# Substitutions in a minibinder against D,D-heptose 1,7-bisphosphate phosphatase

The target was D,D-heptose 1,7-bisphosphate phosphatase from Planctomycetota.

Target sequence: MPCRAVFLDRDGVLCEDRADYVKSWAEWRWVAGTLEGAAALARAGRRLVVITNQACVGKGIVPRTTLDEIHARMEADFAAAGAPLAGVYVCPHTEADACDCRKPKPGLLLAAARDLDLDLAASAFVGDNLRDREAALASGVGRFVLVLTGQGTRWAGEARARGLEVPAAPDLRAAAEMILKQ

Starting binder: DDEAERKRRRIRALLAVLEFKISRRRGYYWGDGDSDSFIRVLIRLLAELIADDGDPEEAAQLRALIAEYAAQ

Structure prediction before any mutation:
Amino acid sequence: MPCRAVFLDRDGVLCEDRADYVKSWAEWRWVAGTLEGAAALARAGRRLVVITNQACVGKGIVPRTTLDEIHARMEADFAAAGAPLAGVYVCPHTEADACDCRKPKPGLLLAAARDLDLDLAASAFVGDNLRDREAALASGVGRFVLVLTGQGTRWAGEARARGLEVPAAPDLRAAAEMILKQ
Amino acid sequence: DDEAERKRRRIRALLAVLEFKISRRRGYYWGDGDSDSFIRVLIRLLAELIADDGDPEEAAQLRALIAEYAAQ
Repeated sequence: MPCRAVFLDRDGVLCEDRADYVKSWAEWRWVAGTLEGAAALARAGRRLVVITNQACVGKGIVPRTTLDEIHARMEADFAAAGAPLAGVYVCPHTEADACDCRKPKPGLLLAAARDLDLDLAASAFVGDNLRDREAALASGVGRFVLVLTGQGTRWAGEARARGLEVPAAPDLRAAAEMILKQ
Repeated sequence: DDEAERKRRRIRALLAVLEFKISRRRGYYWGDGDSDSFIRVLIRLLAELIADDGDPEEAAQLRALIAEYAAQ
């Protein structure tokens, strides 16, 4: 049977968001509650998959090898916390590239589901931006939870202004509790 | 002990990631594909982790994966 997953945005959910991009592991700052929430999800049998737009690569600001180093260390910390990642799916493109994978397009989610045999309808996406919600809707991921870390308080306000009911949690630890309640 | 278990889980999980990356080369990152730089970075990280906290079976598995990669 296909597995249930929790898809995770990187910036603002896993690490503190940076307007000038995370350009090295030294600039990486874990968001509080993230590793604890990830561990709870893994103990409950969820596959964890990172879904991230990294336009810094397409803009030539962060070399691919540098992003590889950042992501290898991120994966090591997840594994050490008992929450090994099933995958990391990266869009390196700028908006001008008009690719199929840059969120809010669903390309990375669809690729992960195919590669990892995931049940999208039974899966959740946790992000700090409404574009993550759009990607979830477009792919058929069954649940979206907005975290209030990163840009989440801004986007929660935007959701209210648009009349959207968007489940929200203060961080990934609380989002994990919401997801596992059902 | 939780710390020792955490370190072993990290090593086993990263060995699985490396095996997937070597066998698929392109199926793990959408739009960006696999790169030799990521594989080499992961090998280097695993070598360090195994040297510090791994066992002979993990070291042998890493050597086998490195040999598989080199043969491509």

Every structure and every change in binding was computed, not measured.

1. Y29W+L45W enlarged binder Y29, a strand residue lying against target V88, and L45, which met target A72 from helix 2. The predicted consequence was weaker binding than the starting design's. W29 made backbone hydrogen bonds with target V88 and V90, and W45 spread over target A72, R73 and A76. These reasonable-looking contacts did not explain the loss, and the starting sequence remained the working design.

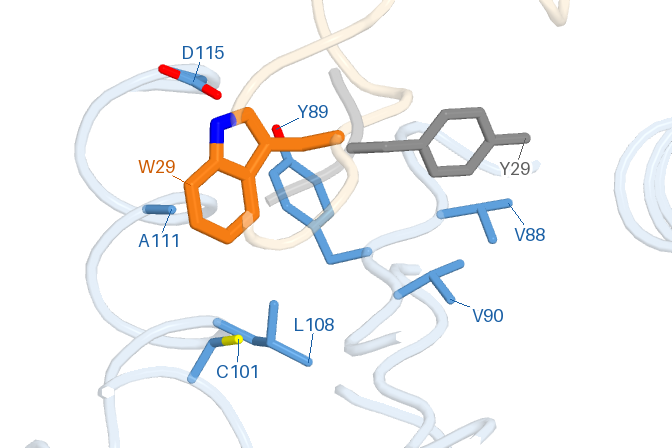
Y29W near target V88, Y89 and V90, with the old side chain gray, the new one orange and target residues blue. Dashes in these pictures mark polar contacts in a single prediction; only those that persist from model to model count as bonds in the text.

2. G33Y+S37Y replaced a loop glycine that had no steady partner and a helix 2 serine hydrogen-bonded to target D68. Against the working design, the variant ranked far lower for predicted binding. It could not be placed reliably, perhaps because the loop needed glycine's flexibility or a ring did not fit beside D68.

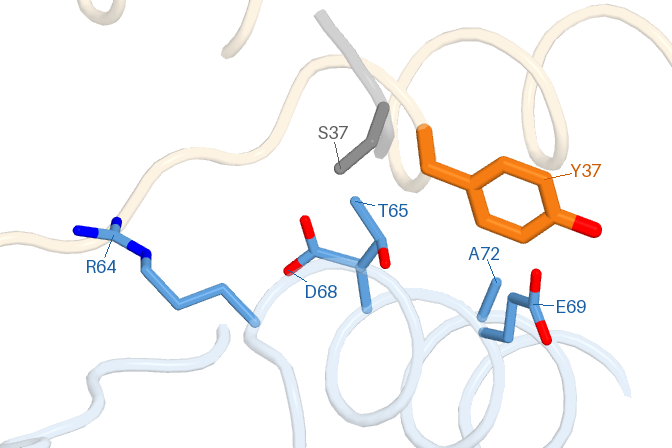
S37Y with target R64, D68 and E69.

3. Y28F+F38H altered strand residue Y28, which grazed target V88 and Y89, and F38 in helix 2, which lay against target D68 and A72. Predicted binding stayed about level, and neither substitution was kept. F28 still brushed V88, while H38 lost a backbone hydrogen bond to D68 but reached target H71 and hydrogen-bonded to E75, possibly an even trade.

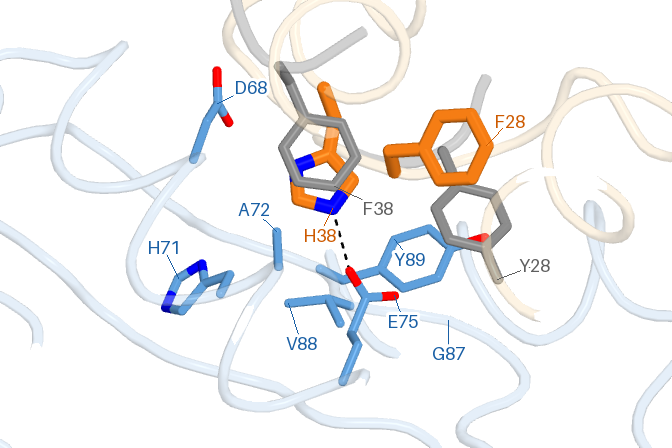
Y28F+F38H with target D68, H71, E75 and V88.

4. Y28W+F38L enlarged the ring beside target V88 and removed the one against target D68 and A72. In the calculation, binding worsened. No dependable arrangement emerged, so crowding at binder position 28 could not be distinguished from lost aromatic packing at 38.

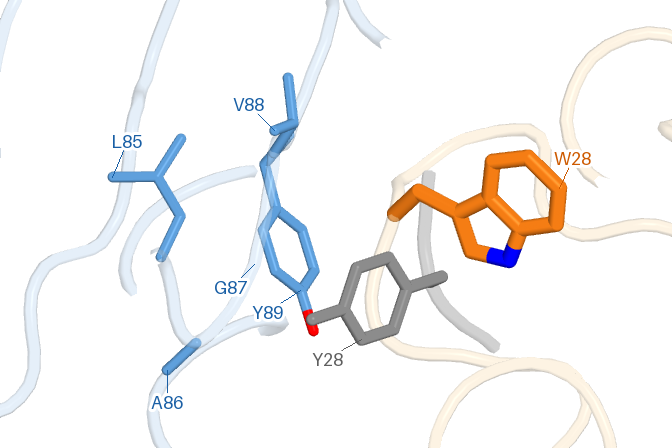
Y28W with target G87, V88 and Y89.

5. R6L+Y28H changed two marginal contacts, helix 1 R6 near target A80 and Y28 near target V88 and Y89. The variant ranked about equally with the working design for computed binding and was not retained. L6 had no steady partner, H28 settled against V88, and binder W30 gained contact with target D68. The arginine probably contributed little.

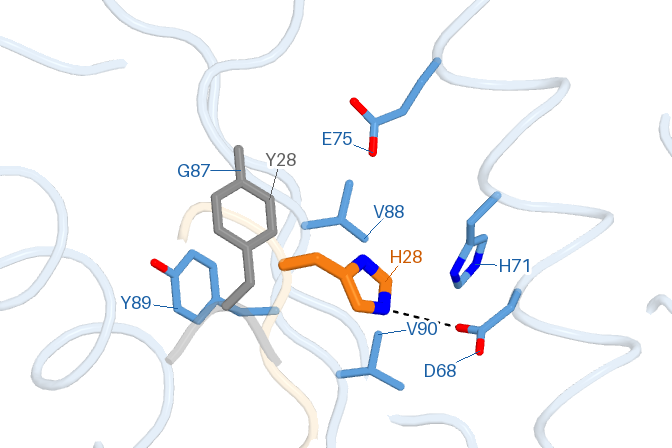
Y28H with target D68, H71 and V88.

6. R10L+G31D replaced helix 1 R10, which contacted target A80 and hydrogen-bonded to the A76 backbone, and loop G31, which skimmed target P92, H93 and C101. Predicted binding went up, and this became the working design. D31 nestled against those loop residues and hydrogen-bonded to H93. L10 met target R73, while binder A13 and L14 gained contacts with target A76 and A72, respectively. Either the new polar anchor or a reseated helix could have helped.

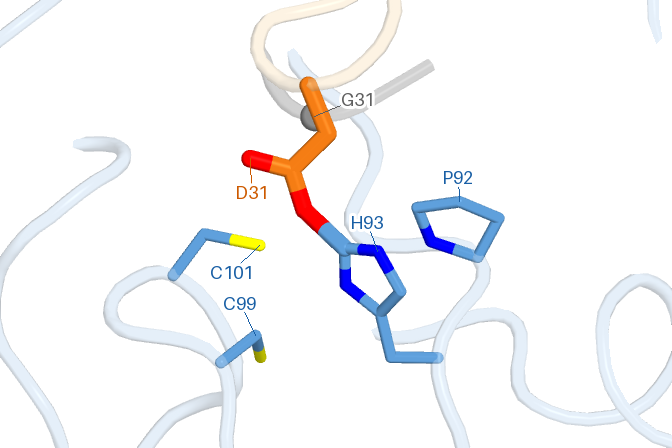
G31D with target P92, H93 and C101.

7. F20W+R44K changed helix 1 F20, resting on target A86, and helix 2 R44, which then had no stable contact. The modelled effect was weaker binding. W20 kept A86 and added a hydrogen bond to the target L85 backbone, while K44 remained unengaged. Nothing in those contacts accounted for the decline.

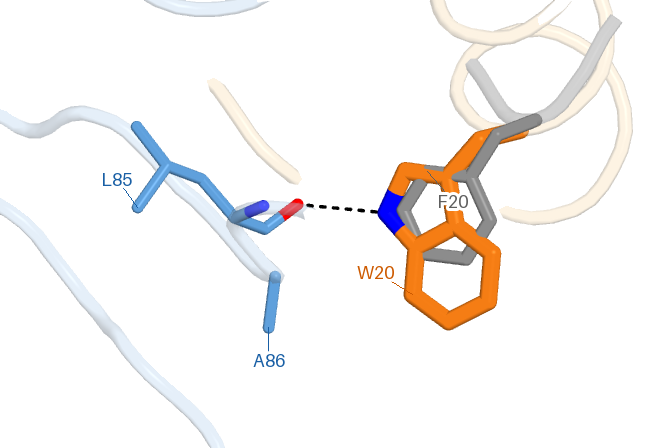
F20W with target L85 and A86.

8. K21N+Y28A removed a helix 1 lysine salt-bridged to target E75 and the ring that grazed target V88. Compared with the working design, predicted binding was far poorer, with no trustworthy placement. Neutral asparagine cannot form that salt bridge, a plausible cause, although alanine may also have destabilized the strand.

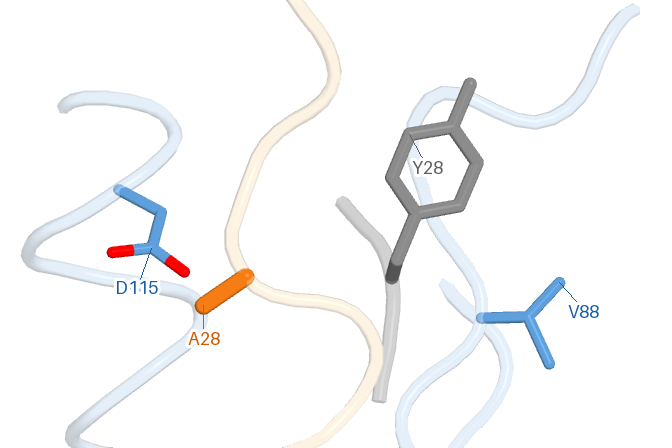
Y28A, laid onto the earlier design's pose, with target V88 and D115.

9. A13R+V41I enlarged helix 1 A13, against target A76, and helix 2 V41, against target D68 and E69. Computed binding fell sharply. I41 kept both partners, but R13 only brushed target A80, and binder L10 lost target R73. A long side chain probably fitted poorly where the helices approached closely, though it was not tested alone.

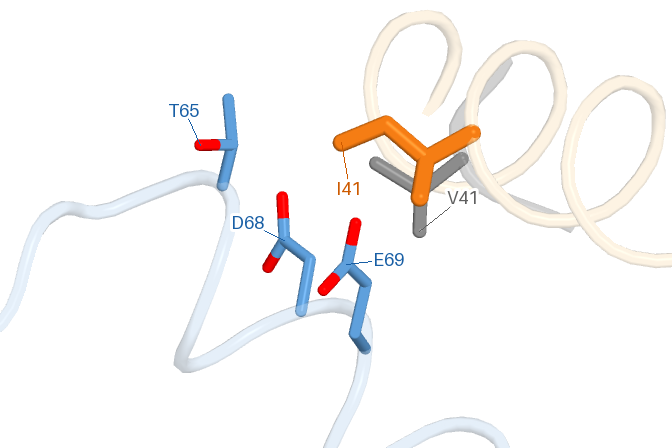
V41I with target T65, D68 and E69.

10. G27R added a side chain to the strand glycine whose backbone paired with target V88. The result was a large predicted loss of binding, and the complex could not be modelled reliably. Arginine directly after binder R24, R25 and R26 may have concentrated too much bulk or positive charge.

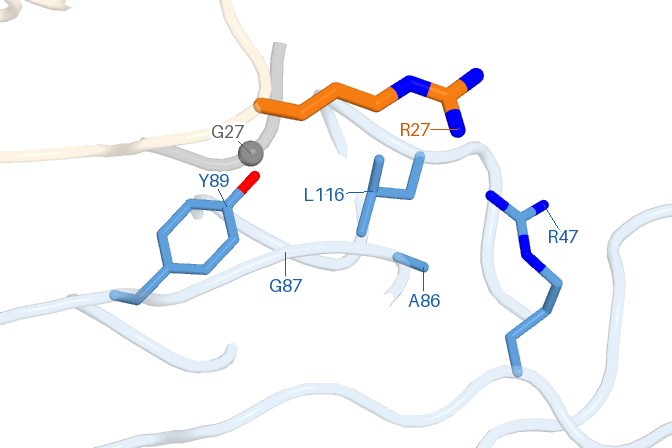
G27R with target R47, A86 and L116.

11. Y29R replaced the strand tyrosine, by then only loosely touching target V88 and V90. The variant ranked above the working design for predicted binding and replaced it. R29 paired its backbone with V88 and V90, lay along target Y89 and formed a salt bridge with target D115, despite the nearby positive charge of target R114. Binder D31 also gained backbone pairing with V90. Tryptophan had paired similarly in variant 1, albeit alongside L45W, so the salt bridge may have made the difference.

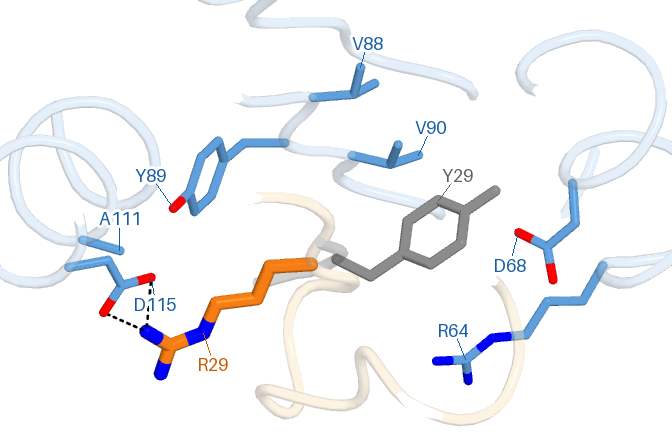
Y29R with target V88, Y89, V90 and D115.

12. W30N+D32G changed strand residue W30, which sat among target V57, R64, L67, V90 and P92 and hydrogen-bonded to D68, and loop D32, salt-bridged to target R64. Predicted binding dropped steeply, leaving no credible bound structure. The variant had presumably surrendered both a hydrophobic anchor and a charge pair.

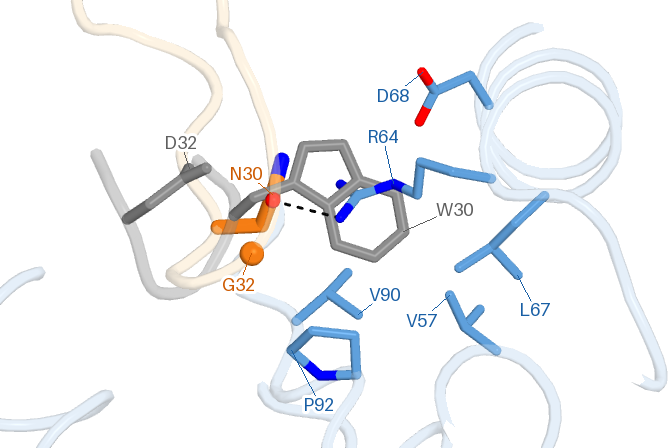
W30N+D32G with target V57, R64, L67 and D68.

13. W30K changed only the tryptophan in that largely hydrophobic target pocket. On its own, it made modelled binding far worse, with no reliable placement. Since binder D32 remained, this isolated the importance of W30. A flexible, charged lysine was probably a poor replacement for a broad ring, particularly beside target R64.

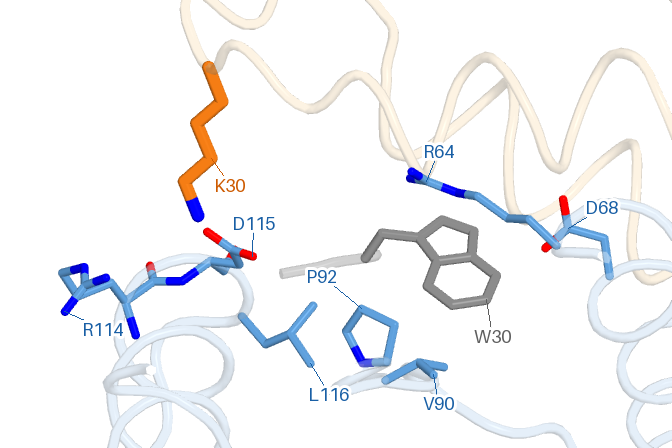
W30K, laid onto the earlier design's pose, with target R64, D68 and V90.

14. W30Q+D32N put amides in place of the pocket tryptophan and the aspartate paired with target R64. Beside the working design, it ranked far lower for expected binding, and its position was uncertain. Both amides can hydrogen-bond, but that apparently could not make up for the missing ring and charge.

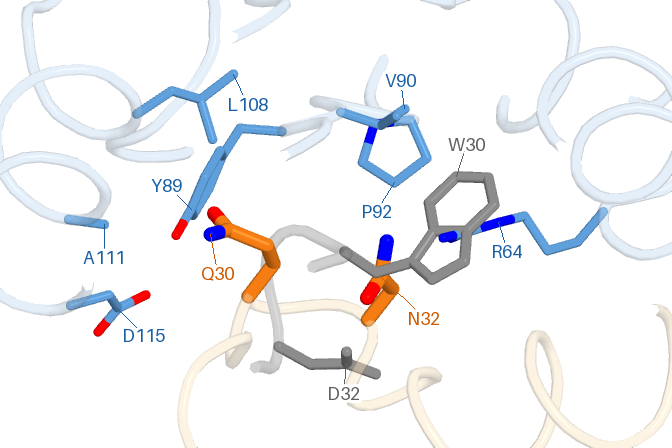
W30Q+D32N with target R64, V90 and P92.

15. W30D+L45A replaced the same tryptophan and shortened helix 2 L45, which lightly touched target A72 and R73. Predicted binding went down heavily, and no convincing complex formed. A carboxylate among hydrophobic groups and near target D68 was the likelier problem, given the other W30 variants.

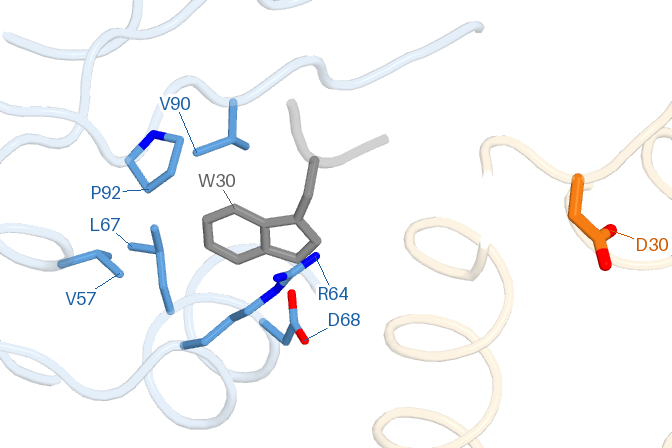
W30D, laid onto the earlier design's pose, with target V57, L67 and D68.

16. S37H+V41E altered helix 2, where S37 skimmed target R64 and D68 and V41 leaned on target D68 and E69. The computed consequence was much weaker binding. H37 contacted target R64 and T65 and hydrogen-bonded to D68, but E41 kept only D68. Binder W30, F38 and L42 lost packing against target D68, E75 and A72, respectively. Repulsion between E41 and this acidic surface may have shifted the helix.

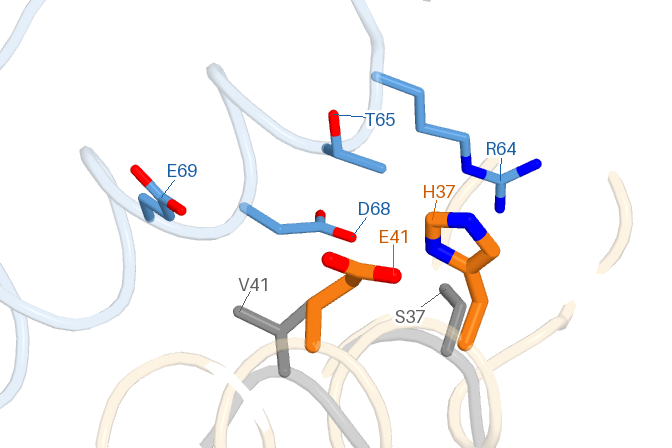
S37H+V41E with target R64, T65, D68 and E69.

17. L14I+R26M changed helix 1 L14, against target A72 and A76, and loop R26, which touched target D115 and hydrogen-bonded to its backbone. The variant fell far below the working design in predicted binding. I14 kept only A76, and M26 met target L116 instead of D115. Poorer helix packing by the beta-branched isoleucine, the lost hydrogen bond, or both could have been responsible.

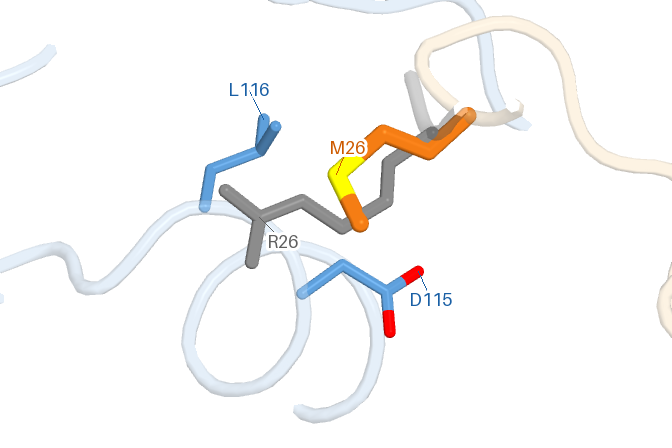
R26M with target D115 and L116.

18. R26S+G27R replaced the arginine contacting target D115 and the glycine paired with target V88. Predicted binding rose greatly, and both substitutions were kept. S26 hydrogen-bonded to the target L85 backbone. R27 paired its backbone with target A86 and V88, lay against L116 and formed a salt bridge with D115, while binder F20 moved from target A86 to P84. G27R alone had fared badly, so serine plausibly relieved crowding or charge next to it. However, Y29R had also arrived in between, and R26S was never tested alone.

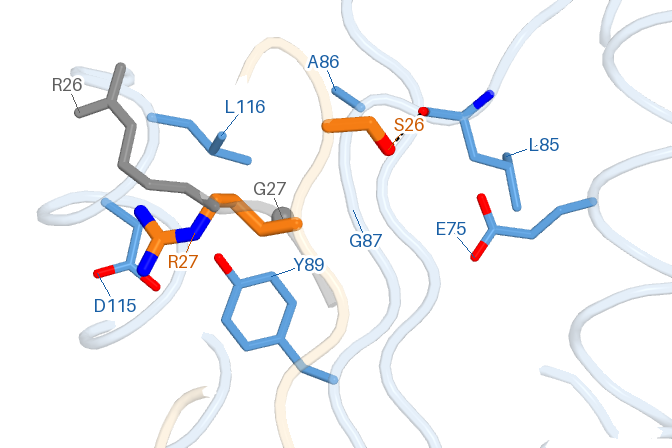
R26S+G27R with target L85, A86, D115 and L116.

Variant 18 was the best overall, carrying R10L+R26S+G27R+Y29R+G31D. Its interface was modelled with confidence, and its predicted binding was far better than the starting design's.

Final binder: DDEAERKRRLIRALLAVLEFKISRRSRYRWDDGDSDSFIRVLIRLLAELIADDGDPEEAAQLRALIAEYAAQ

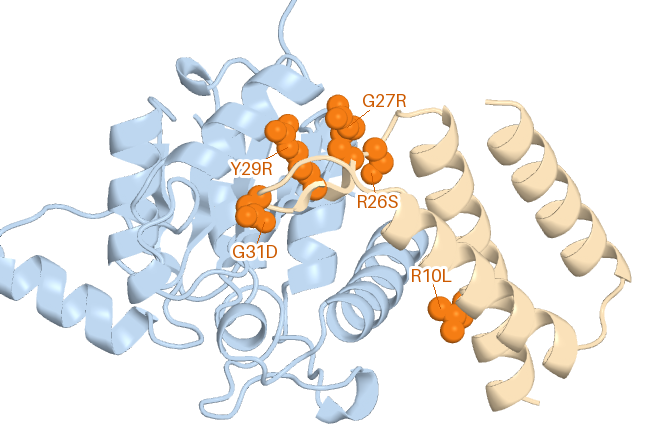
The whole final complex, with the target pale blue, the binder pale orange and side chains differing from the start as orange spheres.

The predictions favored a binder whose residues 27 to 31 paired backbone to backbone with target A86, V88 and V90. Along that stretch they favored tryptophan at 30 for the hydrophobic pocket and arginines at 27 and 29 for target D115, with a small serine at 26 accompanying R27. Binder aspartates at 31 and 32 complemented target H93 and R64.

On the binder's helices, the favored design kept alanine at 13, leucines at 10 and 14, phenylalanine at 38 and valine at 41 against the target helix spanning D68 to A76, with binder K21 pairing with target E75. The predictions argued most clearly against polar or charged replacements for binder W30. More tentatively, they disfavored bulk at 13, an acid at 41, losing the charge at 21, and introducing R27 while R26 remained.